# Side-chain swaps in an antibody against ribosomal protein S6

The target is ribosomal protein S6 from Harpellales, possibly a single domain of it. Its site combines a helix with neighbouring strands, mixing hydrophobic and positively charged side chains.

Target: MPLYEILSISKAGLHKIIMGDLLKQTATKVLDQGGAVRGFMRMSNDQPLPYKIRKDKIWQTNGMYWAFHFYSNPTVANNLLIEMRKDDRVLRANLVKVGDKLNDYIKLKDKTIMPSV

Starting antibody Fv: VH: QVQLVQSGAEVKKPGSSVKVSCKASGYTFDDYDIHWVRQAPGQGLEWMGIIYTWFDVAYYNQRFKGRVTITADESTSTAYMELSSLRSEDTAVYYCARSPEDDYYLDYWGQGTLVTVSS VL: DIVMTQTPLSLSVTPGQPASISCRSSQSLLYSEGYNSLHWYLQKPGQSPQLLIYKASNRFSGVPDRFSGSGSGTDFTLKISRVEAEDVGVYYCMQSLILPRTFGQGTKLEIK

Binder residues are marked HC (heavy chain) or LC (light chain), and unmarked residues belong to the target. Numbering is sequential along each chain. All structures and binding effects here are computed, not measured.

## LC Leu97Phe

LC Leu97 rests against Tyr71, and its backbone hydrogen-bonds to Arg38. Evaluate LC Leu97Phe: better binder, worse binder, or equivalent?

Result: Predicted to be about equivalent, so the starting design remains the current lead. The ring still meets Tyr71, and the backbone bond moves there from Arg38. The extra bulk seems only to trade contacts.

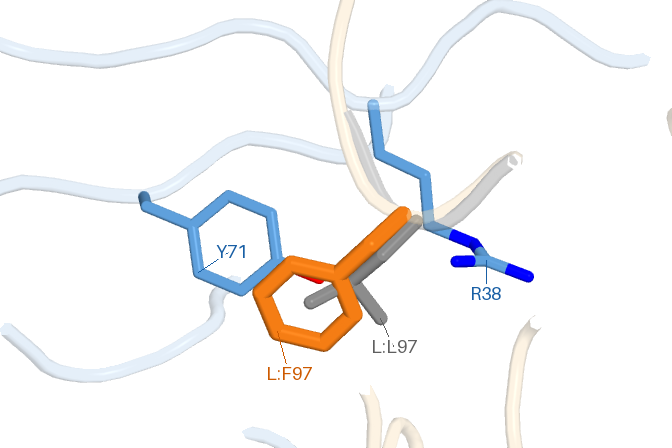
LC Leu97Phe beside Arg38 and Tyr71, with the old side chain gray, the new one orange and target residues blue. Each close-up shows one of several predicted models, with close polar atoms joined by dashes; the text follows the consensus of the predictions, so the two can differ.

## HC Asp102Ser / LC Glu33Ala

HC Asp102 touches Met41, while LC Glu33 has no stable target contact. What's the verdict on removing both charges?

Result: Neutral. Predicted binding is essentially unchanged, and neither swap is kept. Serine retains the Met41 contact and alanine grazes Leu102, suggesting that neither charge is essential.

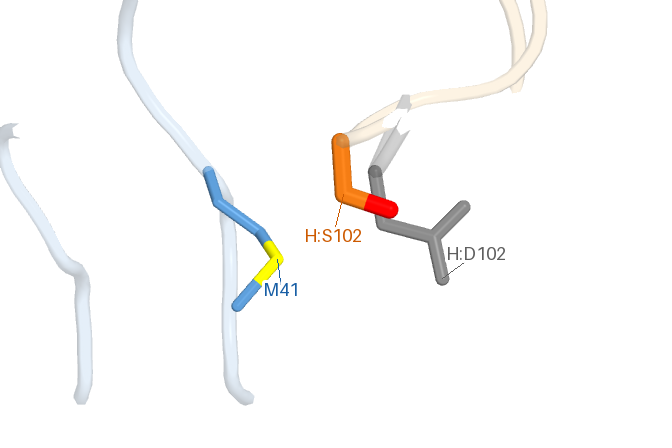
HC Asp102Ser beside Met41.

## HC Asp56Gln / LC Leu30Val

HC Asp56 lies against Lys16, and LC Leu30 has no regular partner on the target. Are these swaps likely to reinforce the interaction?

Result: No, it is predicted to stay much as it is, and the current lead stands. Glutamine still meets Lys16, apparently needing no charge to do so, and valine only brushes Tyr71.

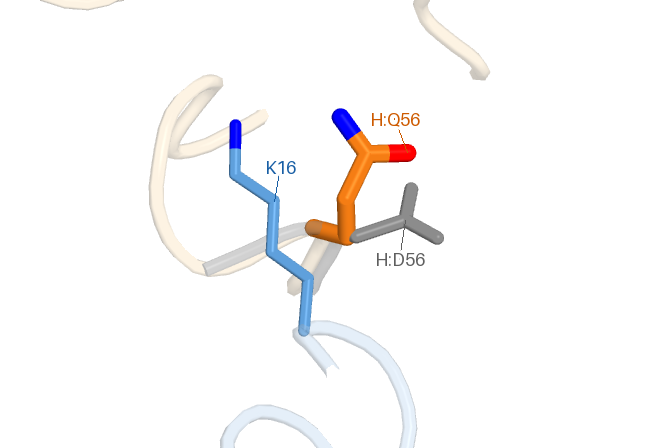
HC Asp56Gln beside Lys16.

## HC Asp31Ile / HC Tyr52Leu

HC Asp31 forms a salt bridge with Arg42, and HC Tyr52 sits against Phe40. Evaluate this mutant: better, worse, or equivalent?

Result: A worse predicted binder, and it is dropped. Its pose is too uncertain for contacts to explain why, though losing a charge pair and an aromatic ring could both matter.

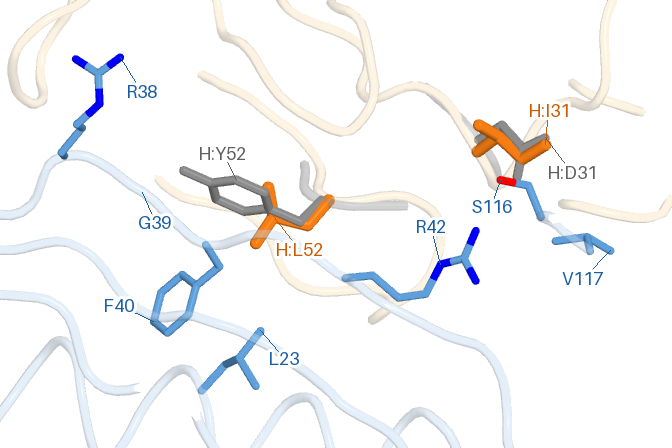
HC Asp31Ile / HC Tyr52Leu, with target residues including Phe40 and Arg42.

## HC Asp102Gly / LC Tyr31Phe

HC Asp102 touches Met41. LC Tyr31 contacts Leu3 and Arg38 and hydrogen-bonds to His69. What's the verdict on trimming both?

Result: Very favourable. Predicted binding improves greatly, and this mutant becomes the current lead. Phenylalanine packs against Leu3, Arg38 and His69, while glycine skims Arg38, Phe40 and Met41. Shedding polar groups may make burial cheaper, and glycine may let its loop settle, but the swaps' contributions cannot be separated.

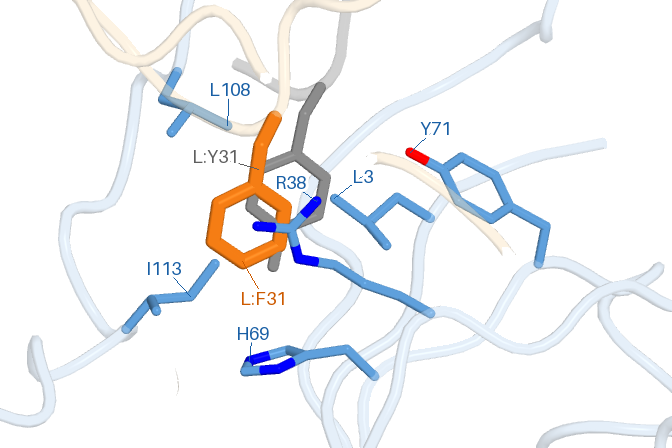
LC Tyr31Phe among target residues including Leu3, Arg38 and His69.

## HC Asp31Lys / LC Leu30Trp

HC Asp31 pairs with Arg42, and LC Leu30 now grazes Tyr71. Are lysine and tryptophan likely to reinforce the interaction?

Result: No, they are predicted to undermine it and are discarded. Tryptophan reaches Leu102, but the Arg42 salt bridge disappears, as does one between HC Asp30 and Lys16. Placing a positive charge beside arginine is a plausible cause.

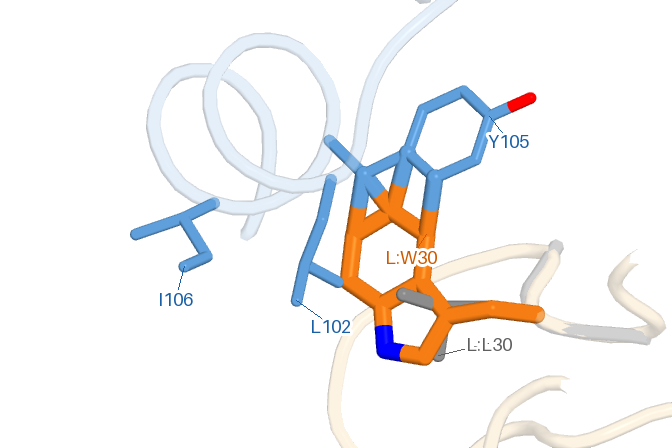
LC Leu30Trp with Leu102, Tyr105 and Ile106.

## HC Tyr52Phe

HC Tyr52 rests on Phe40. Evaluate the removal of its hydroxyl: better binder, worse binder, or equivalent?

Result: A better predicted binder, which becomes the current lead. The ring contacts Gly39 as well as Phe40, and HC Phe55 also reaches Phe40. This lone swap suggests that the patch prefers a wholly nonpolar ring.

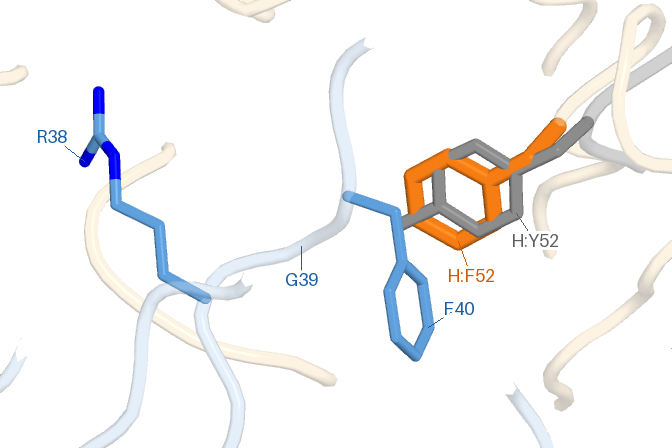
HC Tyr52Phe beside Arg38, Gly39 and Phe40.

## LC Ile98Trp / LC Leu99Trp

LC Ile98 contacts Ala36, Val37 and Tyr71. LC Leu99 lies against Val37, their backbones hydrogen-bonded. What's the verdict on two tryptophans?

Result: Unfavourable, with much weaker predicted binding, so the current lead stays. LC Trp98 keeps only Tyr71, while LC Trp99 scarcely reaches Val37 and loses the backbone bond. The rings are probably too bulky for this close approach to the strand.

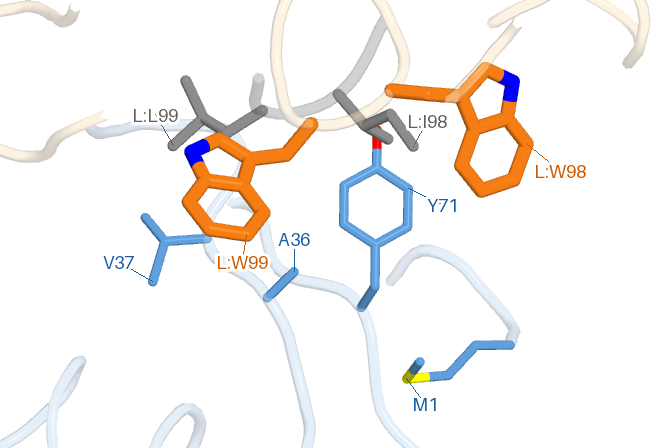
LC Ile98Trp / LC Leu99Trp near Ala36, Val37 and Tyr71, with the old binder overlaid on the new pose.

## HC Phe52Tyr / HC Glu101Tyr

HC Phe52 covers Gly39 and Phe40. HC Glu101 packs and forms a salt bridge with Arg42, and its backbone bonds to Lys109. Are two tyrosines likely to reinforce the interaction?

Result: No, they are predicted to undermine it severely, and neither is kept. HC Tyr52 holds the same partners but undoes the earlier gain. HC Tyr101 contacts Met41 and Arg42 without glutamate's polar bonds, and its bulky ring may add to the penalty.

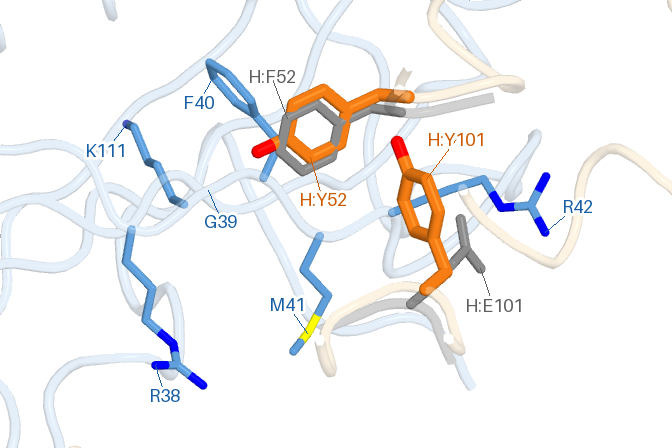
HC Phe52Tyr / HC Glu101Tyr with target residues including Gly39, Phe40, Met41 and Arg42.

## HC Trp54Phe / LC Arg101Gln

HC Trp54 lies against Arg42 and Met64, and LC Arg101 hydrogen-bonds to the Arg38 backbone. Evaluate this mutant: better, worse, or equivalent?

Result: Roughly equivalent in predicted binding, and not adopted. Phenylalanine keeps both partners, while glutamine makes no lasting contact. Both swaps may be harmless, or a gain may offset a loss.

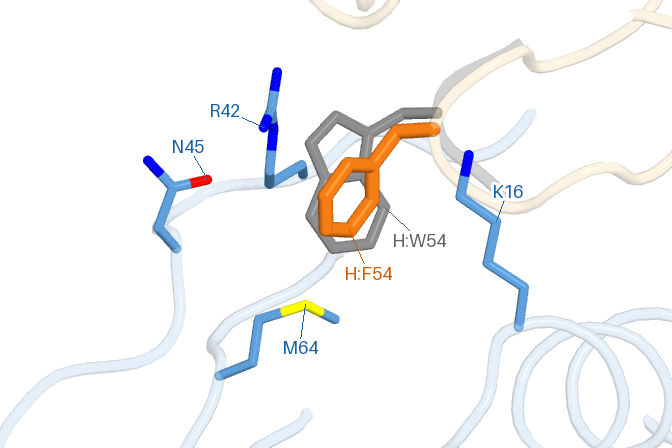
HC Trp54Phe with Lys16, Arg42, Asn45 and Met64.

## HC Trp54Gln / LC Ser37Trp

HC Trp54 contacts Arg42 and Met64, and LC Ser37 hydrogen-bonds to Arg38. What's the verdict on these swaps?

Result: Unfavourable. Predicted binding falls sharply, and the mutant is dropped. Glutamine keeps Arg42 but loses Met64. The new tryptophan presses on Arg38, which loses its hydrogen bonds to LC positions 35, 37 and 96. Crowding of that network probably contributes.

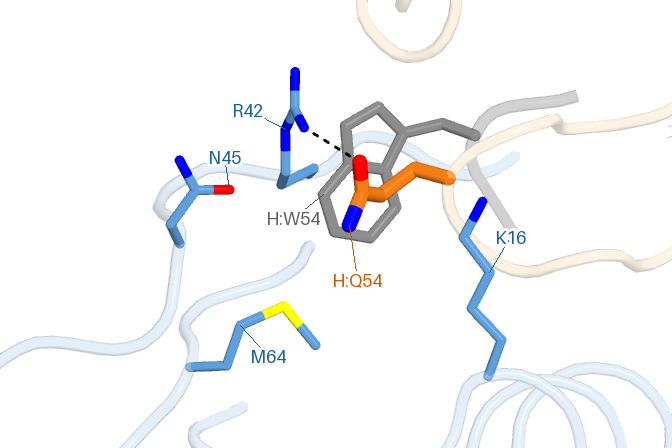
HC Trp54Gln with Lys16, Arg42, Asn45 and Met64.

## HC Trp54Phe / HC Glu101Leu

HC Trp54 touches Arg42 and Met64, while HC Glu101 bonds with Arg42 and Lys109. Is this pair of swaps likely to reinforce the interaction?

Result: Yes, it is predicted to be reinforced, and both swaps enter the current lead. Phenylalanine keeps tryptophan's partners, leucine lies against Arg42, and HC Tyr59 gains Leu31. Compact nonpolar packing may compensate for the lost salt bridge, although neither swap is tested alone.

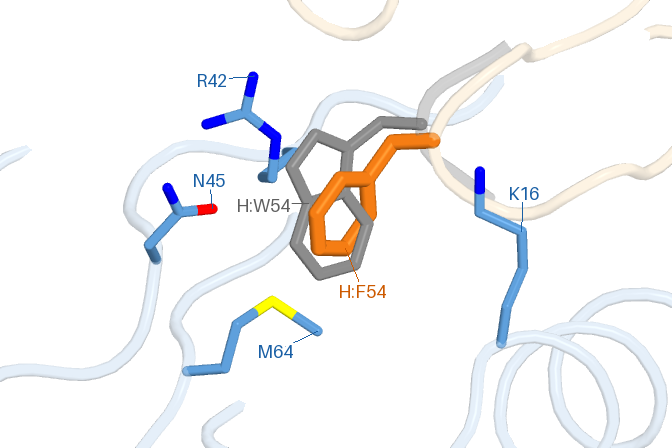
HC Trp54Phe shown near Lys16, Arg42, Asn45 and Met64.

## HC Phe54Asn / HC Asp56Gln

HC Phe54 meets Arg42 and Met64, and HC Asp56 meets Lys16. Evaluate two amides here: better binder, worse binder, or equivalent?

Result: About equivalent by prediction, leaving the current lead in place. Glutamine keeps Lys16. Asparagine gives up Met64 but hydrogen-bonds to Arg42, perhaps an even exchange.

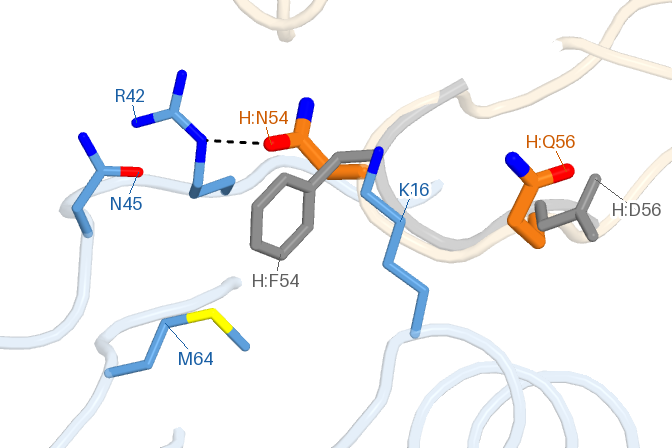
HC Phe54Asn / HC Asp56Gln with Lys16, Arg42, Asn45 and Met64.

## LC Leu30Val / LC Phe31Ser

LC Leu30 brushes Tyr71, while LC Phe31 covers Leu3, Arg38 and His69. What's the verdict on shrinking both?

Result: Unfavourable, with far weaker predicted binding, so neither is kept. Valine has no stable contact and serine merely grazes Leu3. The lost ring is the likelier cause, since LC Leu30Val is tolerated in an earlier mutant.

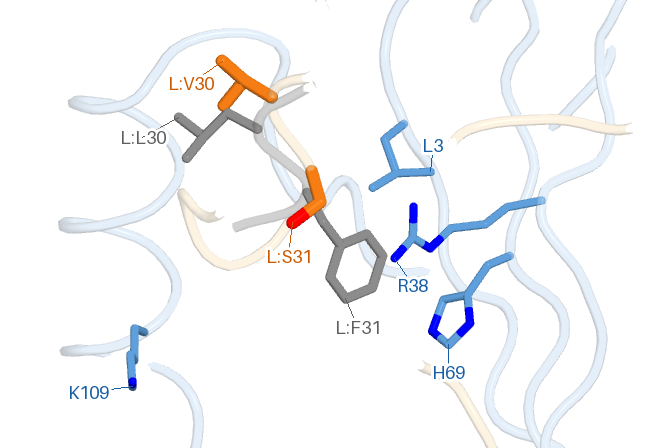
LC Leu30Val / LC Phe31Ser with Leu3, Arg38, His69 and Lys109.

## HC Phe52Val / LC Phe31Trp

HC Phe52 sits on Gly39 and Phe40, and LC Phe31 on Leu3, Arg38 and His69. Are these swaps likely to reinforce the interaction?

Result: No, it is predicted to be greatly undermined, and the current lead stands. Tryptophan keeps its predecessor's partners and adds Val98, but valine loses touch with the target and HC Phe55 loses Phe40. Poorer packing around Phe40 may be responsible, though tryptophan's bulk could also hurt.

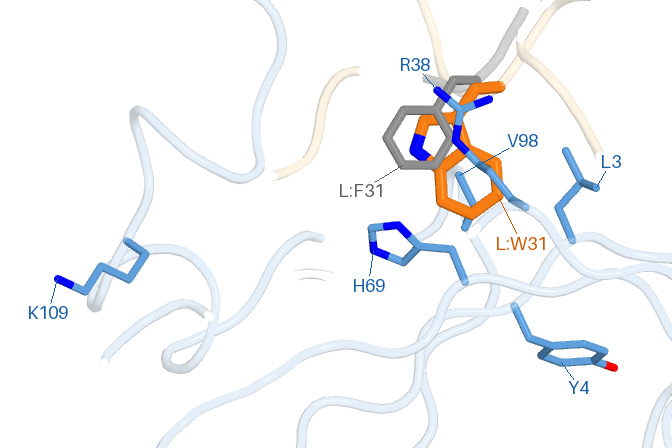
LC Phe31Trp among target residues including Leu3, Arg38, His69 and Val98.

## The final design

The best design carries HC Tyr52Phe / HC Trp54Phe / HC Glu101Leu / HC Asp102Gly / LC Tyr31Phe. It has a confidently modelled interface and is predicted to bind far better than the start.

Final Fv: VH: QVQLVQSGAEVKKPGSSVKVSCKASGYTFDDYDIHWVRQAPGQGLEWMGIIFTFFDVAYYNQRFKGRVTITADESTSTAYMELSSLRSEDTAVYYCARSPLGDYYLDYWGQGTLVTVSS VL: DIVMTQTPLSLSVTPGQPASISCRSSQSLLFSEGYNSLHWYLQKPGQSPQLLIYKASNRFSGVPDRFSGSGSGTDFTLKISRVEAEDVGVYYCMQSLILPRTFGQGTKLEIK

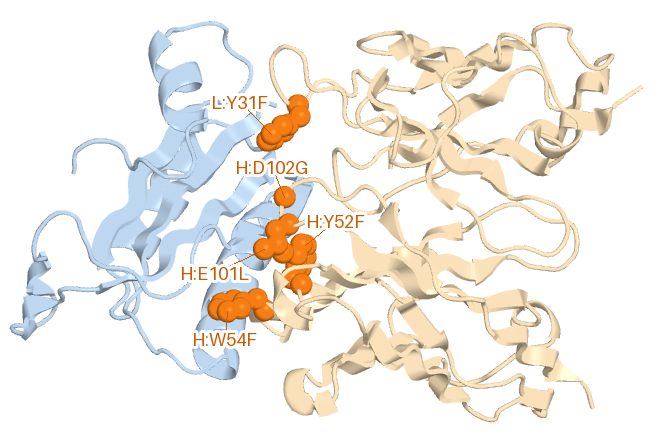
The final complex, with the target pale blue, the binder pale orange and changed side chains as orange spheres.

## What this target wants

The predictions favour phenylalanine at HC 52, over Gly39 and Phe40, and at LC 31, against Leu3, Arg38 and His69. HC Phe55, never swapped, occupies a hydrophobic patch including Met19, Leu23 and Trp66.

Near Lys16 and Arg42, they favour keeping acidic HC Asp30 and HC Asp31, with leucine suiting HC 101 and glycine HC 102. HC 54 appears more tolerant, accepting a ring or asparagine. Around Arg38, they favour the hydrogen bonds of LC Tyr35, LC Ser37 and the LC Ser96 backbone, with aliphatic LC Ile98 and LC Leu99 against Val37.

Judging from paired swaps, the predictions argue against tryptophan at LC 37, 98 and 99, replacing the acid at HC 31, and exchanging the rings at HC 52 or LC 31 for smaller side chains.